The target is a PH domain-containing protein from Bacillota.

Target sequence: MFEQDMESALDNQKLKEEWVAALLGLMRQLKEWTVEQIKVWQAEAGDRVIPNVIELTTERNEQYIGRYYAPMLVITAENCLVEILPAGRFAIGAIGRVDMMSGRRSYSFLYSRRKGWVCMENRRPLTKELYLELLNQLA

Starting nanobody, numbered sequentially along the chain: DVQLVESGGGLVQPGGSLRLSCAASESISSFKWMAWYRQGPGEQRELVAVIKSDGGIYYADSVKGRFTISRDNAKNMVYLLMSNLRPEDTAVYYCNRSSGPPWGQGTQVTVSS

A model of the two together, with the target as the first chain:
């Protein structure tokens, strides 16, 4: 085995671990923000339709980093389904990407060590306010 | 409003199988998604499986690999094939497309020896 090949395998394993950790952190945060907002809607809406959020596990198999399990979110509401899932792409200048989609409409979040999570379409840092704004637009 | 009627539940032993059916009063081809939910004794209703209009499918982790959701647009039917059933699958099962009311009466699944 070439030393370069072994060194590249170790670098890819570290990249995988960093990416999976970023995904776990993001999905936990987004789920928390969604649950908090659902409680607000429940307090305001009474018996009306209330969105539901589910965290699921998806298996990924990507070039260089191989197989891994990652969280994803599915949010259901009346005649609307929003998916938040890893895209698994390592774009130049970013460690990876997560897509937030409803049908053909979508927003993407890019992760980098320096900036954390940033919305690709509007270059804004990911915050609860931005997330809920985008969720409302997709609904 | 679309009326959804669940059927196919029953008493089954652990490891057994059942197929639930959901009959819709209108064409299901226009629904963006349909889903099965379940509510066990003293529990909140929880999402079990989702099927999207494009054929995409999601399962709750607790049923993945054991349950299969499917749809037949021509018959206006959605199905849930449940295999390798466990006592914790005991619940009233509902189909829904709105994530809320109206709910049908559901169909009872009881897994007990």

All structures and binding effects described here come from computation rather than measurement.

The first variant is Ser99Ile, in CDR3, where the serine rests against target Thr76 and hydrogen-bonds to it, including its backbone. Against the starting design, our initial template, the edit likely loses on binding by a wide margin. The model cannot place the binder reliably, perhaps because isoleucine removes the hydroxyl and adds branched bulk close to the target's main chain.

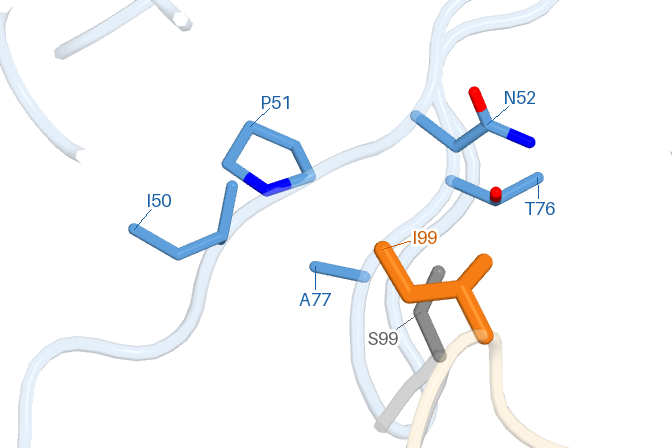
Ser99Ile near target Ile50, Pro51, Asn52, Thr76 and Ala77, with the old side chain gray, the new one orange and target residues blue. In every panel, a dashed line is a polar contact in that particular model; the text follows the consensus of the predictions, so the two can differ.

Tyr58Trp changes a CDR2 residue that lies across target Leu56, Met72, Val74 and Glu83, hydrogen-bonding to the glutamate. Our model estimates that it sharply diminishes binding. No dependable complex emerges. Tryptophan is still aromatic, but its larger ring probably cannot fit this patch while also reaching Glu83.

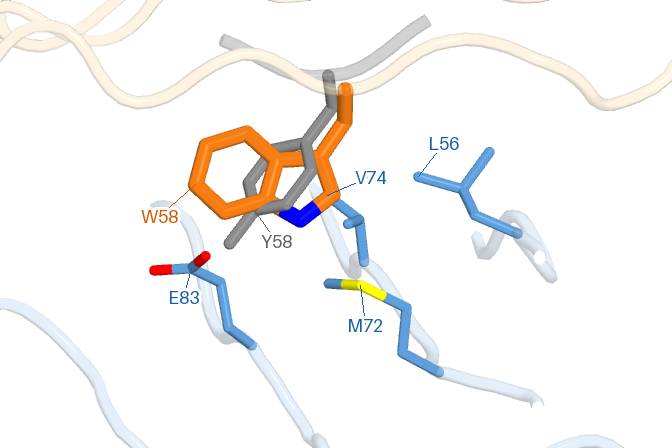
Ile-free view aside, Tyr58Trp is shown beside target Leu56, Met72, Val74 and Glu83.

Ile57Thr alters the neighboring CDR2 residue, which has no lasting contact with the target. It seems to enhance predicted affinity and becomes the template. The threonine makes no steady contact either, but binder Trp33 now meets target Cys80, and framework Tyr37 and Arg45 reach target Ile50. Hydrogen bonds from binder Trp33, Asp61 and Ser99 to target Ala77, Thr57 and Thr76, respectively, drop out. The benefit looks indirect, perhaps a change in how the loop sits.

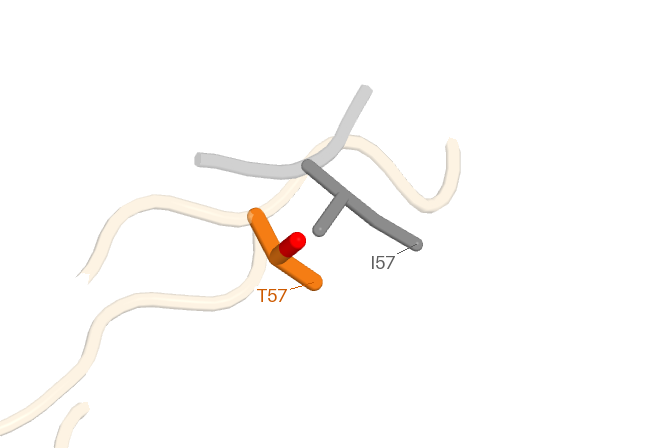
Ile57Thr, with no target residue near enough to draw.

Ser53Arg puts a long, charged side chain at another CDR2 position that stays clear of the target. Against the template, it likely loses on binding. The arginine finds no partner, and the binder shifts: its Lys32 engages target Asn79 and its Trp33 regains the bond to target Ala77, while its framework lets go of target Ile50 and Asn52. That framework packing may matter more than the contacts gained.

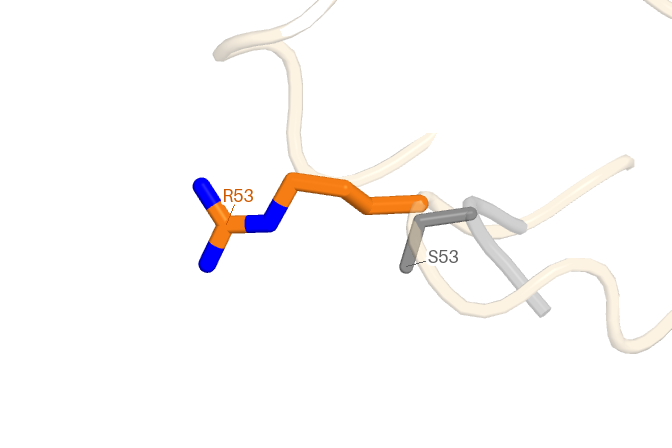
Ser53Arg, with no target residue close enough to show.

Ser98Tyr replaces a CDR3 serine whose backbone hydrogen-bonds to that of target Asn79. Our model estimates a steep drop in binding, and the binder's placement becomes uncertain. Tyrosine could in principle make the same backbone bond, so I suspect its ring is too large for such a close approach.

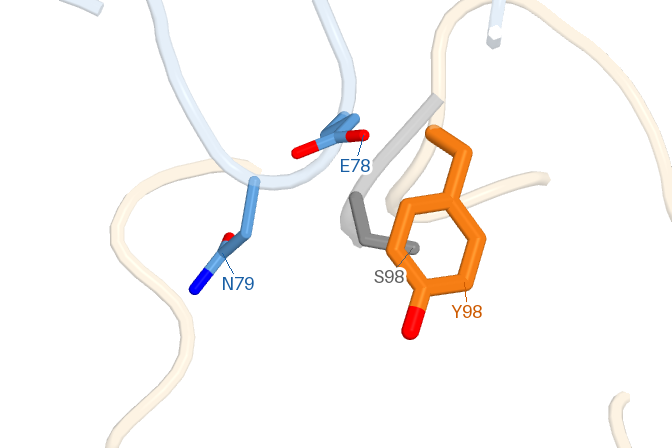
Ser98Tyr next to target Glu78 and Asn79.

Ser99Leu returns to a serine that, in this template, touches target Ala77 and pairs backbone to backbone with target Ile50. The edit seems to diminish predicted affinity greatly. Again there is no trustworthy binding mode. Leucine branches farther out than isoleucine, which suggests that bulk or the missing hydroxyl matters more than the branch point.

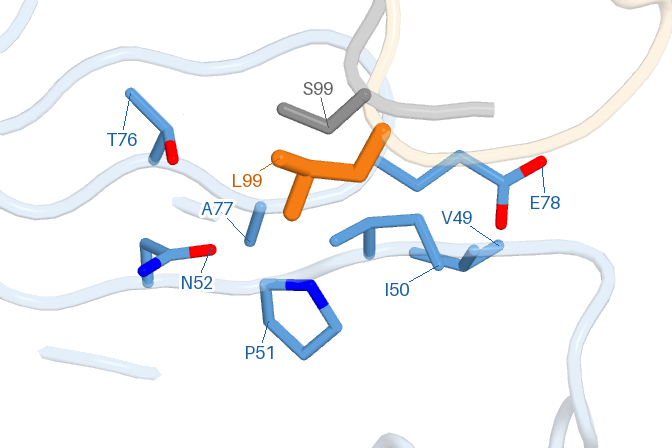
Ser99Leu laid onto the earlier design's pose, near target Ile50, Pro51, Thr76 and Ala77.

Tyr58Gln swaps the ring covering target Leu56, Met72 and Val74, and bonded to Glu83, for a flexible amide. It likely loses heavily to the template on binding, and the model settles on no clear arrangement. Glutamine can donate a hydrogen bond, but presumably cannot replace the flat face that covers those hydrophobic residues.

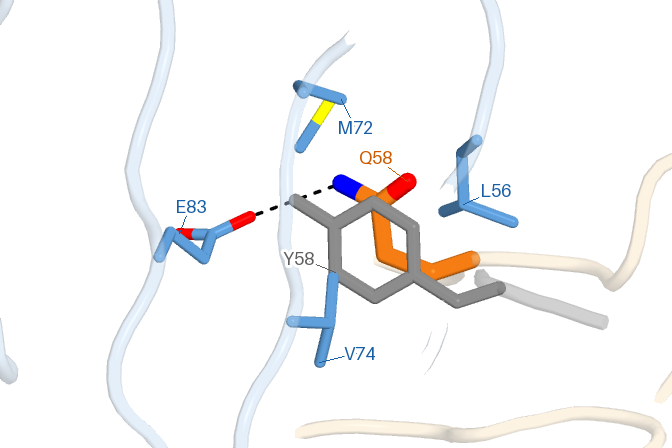
Tyr58Gln with target Leu56, Met72, Val74 and Glu83.

Trp33Phe shrinks the CDR1 aromatic that sits against target Thr76, Cys80 and Leu81. Our model estimates that it boosts binding, so it is carried forward. Phenylalanine keeps those partners. Binder Tyr37 moves from target Ile50 to Asn52 and hydrogen-bonds to Thr76, which binder Leu47 also reaches. Binder Arg45 leaves target Ile50, and binder Ser98 gives up its bond to target Asn79. The smaller ring may let the framework settle closer against the target's strands.

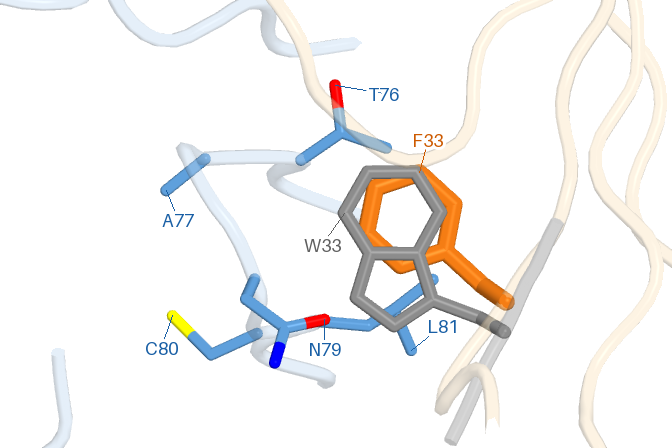
Trp33Phe among target Thr76, Ala77, Asn79, Cys80 and Leu81.

Ser99Gln lengthens a serine now tucked against target Pro51, Thr76 and Ala77, with hydrogen bonds to the backbone of Ile50, Thr76 and Ala77. Predicted affinity seems to fall a long way. Glutamine does dock, adding contacts with target Ile50 and Asn52 and bonding to Thr76, but the serine's bonds to the Ile50 and Thr76 backbone go, and binder Tyr37 leaves target Asn52. Taken with isoleucine and leucine, this suggests that polarity alone is insufficient and the residue must also be small.

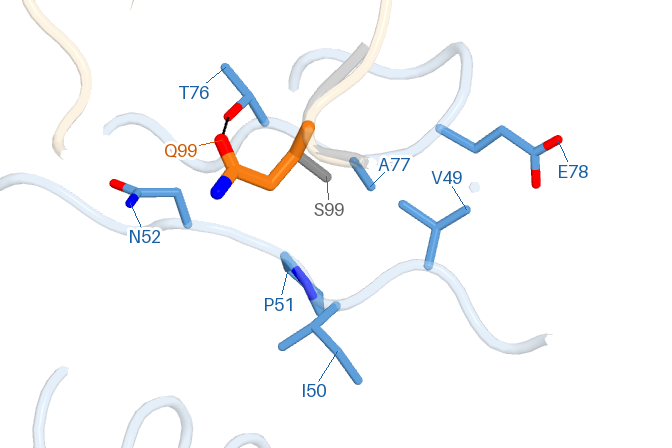
Ser99Gln surrounded by target Ile50, Pro51, Asn52, Thr76 and Ala77.

Ser98Met changes a serine that now leans on target Glu78 and hydrogen-bonds to its backbone. Against the template, it likely loses badly on binding, and the complex is poorly defined. Methionine is more pliable than tyrosine, but both are much larger than serine and probably cannot hold a short hydrogen bond to this loop.

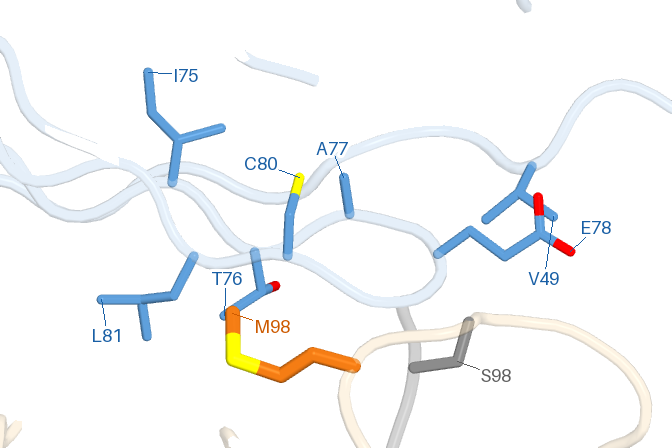
Ser98Met superposed on the earlier design's pose, near target Thr76, Ala77, Glu78 and Cys80.

Tyr59Arg replaces a CDR2 residue that only grazes target Ile54 and Leu56. Our model estimates that it improves binding, and it joins the template. Arginine brushes the same residues just as lightly, so the contacts do not explain the gain.

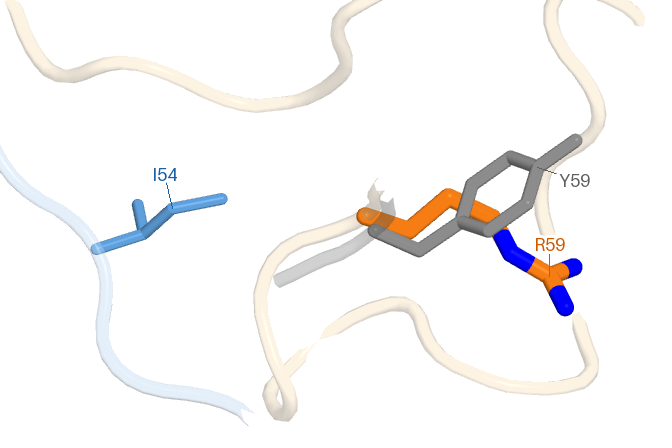
Tyr59Arg near target Ile54.

Lys52Tyr removes a CDR2 lysine that runs along target Leu81 and forms a salt bridge with Glu83. It seems to weaken predicted affinity severely, leaving no credible docking. Lysine offers a hydrocarbon stem for the leucine and a positive tip for the glutamate, whereas a neutral, rigid ring loses the charge pairing and may crowd the site.

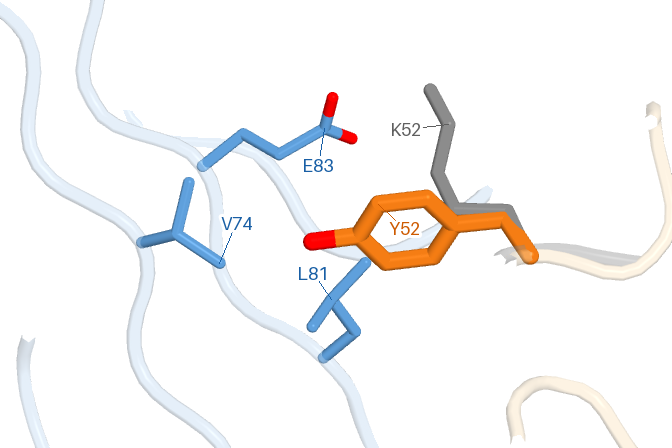
Lys52Tyr overlaid on the earlier design's pose, with target Val74, Leu81 and Glu83.

Gly100Asn adds a side chain where CDR3 just skims target Val49. It likely loses to the template on binding by a large margin. The asparagine contacts target Val49 and Ile50 and bonds to the Ile50 backbone, and CDR1 gains contacts with target Asn79 and Leu81. However, binder Leu47 leaves target Asn52 and Thr76, and binder Val50 leaves target Leu81. The added side chain may tip the binder away from its framework contacts.

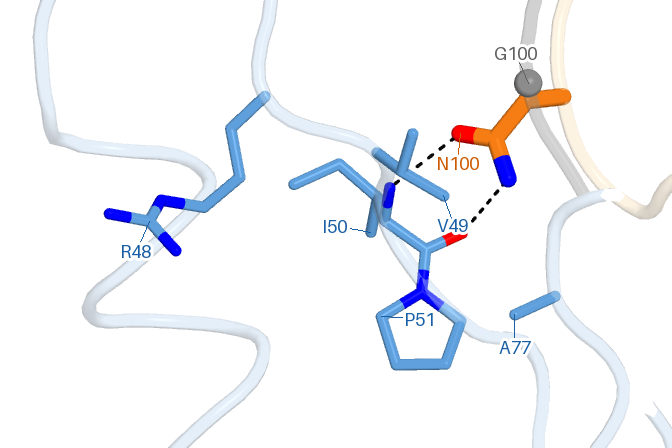
Gly100Asn beside target Val49, Ile50, Pro51 and Ala77.

Val50Leu enlarges a CDR2 residue resting on target Leu81. Our model estimates that it diminishes binding. Leucine keeps that contact, binder Phe33 also meets target Leu81, and binder Ser99 gains a bond to target Thr76. But binder Tyr37 and Leu47 both lose target Asn52, and Tyr37 loses its bond to target Thr76. The extra carbon plausibly props the surfaces apart.

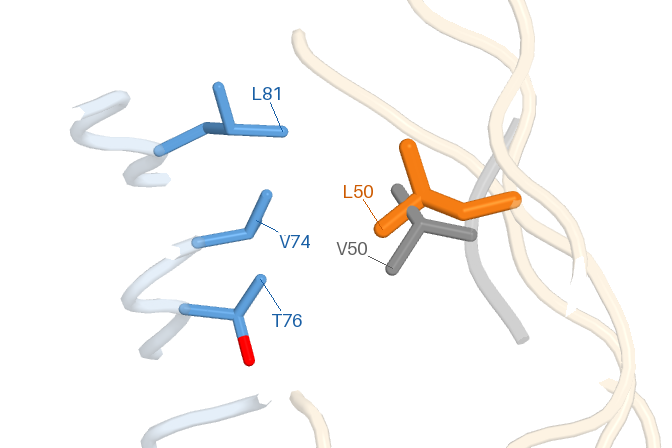
Val50Leu with target Val74, Thr76 and Leu81.

Tyr58Pro takes away the ring that spans target Leu56, Met72 and Val74, along with its bond to Glu83. It seems to diminish predicted affinity. Proline makes no stable contact, and new packing by binder Phe33, Leu47 and Val50 on target Leu81, Val53 and Val74, respectively, apparently does not compensate. Like tryptophan and glutamine, it lacks tyrosine's particular pairing of ring and hydroxyl.

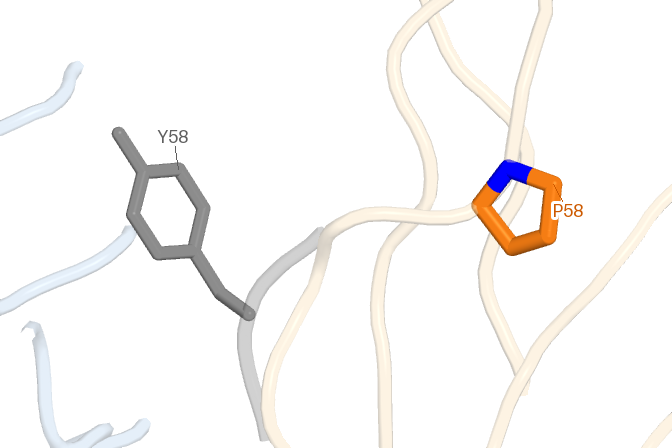
Tyr58Pro, with the old binder laid onto the new pose and no target residue near enough to draw.

The best design overall is Trp33Phe + Ile57Thr + Tyr59Arg, which has a confidently modelled interface and is predicted to bind far better than the start.

Final sequence: DVQLVESGGGLVQPGGSLRLSCAASESISSFKFMAWYRQGPGEQRELVAVIKSDGGTYRADSVKGRFTISRDNAKNMVYLLMSNLRPEDTAVYYCNRSSGPPWGQGTQVTVSS

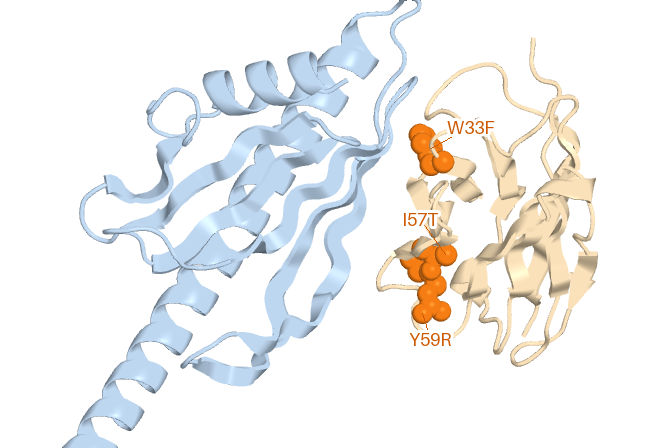
The final complex, target pale blue and binder pale orange, with side chains that differ from the start as orange spheres.

For this target, the predictions favor a binder with tyrosine at 58, covering target Leu56, Met72 and Val74, and lysine at 52, with both residues engaging target Glu83. Beside target Thr76, Cys80 and Leu81 they prefer compact hydrophobics: phenylalanine over tryptophan at binder position 33, and valine over leucine at 50. CDR3 does best staying small, with Ser98 and Ser99 bonding to the target backbone at Ile50, Ala77 and Glu78, followed by Gly100. The framework shares the work, as Tyr37, Arg45 and Leu47 gather around target Asn52, Ile54 and Thr76, and Gln44 bonds to target Gln42. At the binder's margins, threonine at 57 and arginine at 59 are favored for less clear reasons, while arginine at 53 is not. The predictions argue against adding bulk in CDR3, replacing the partners of Glu83, or buying new loop contacts at the cost of framework packing.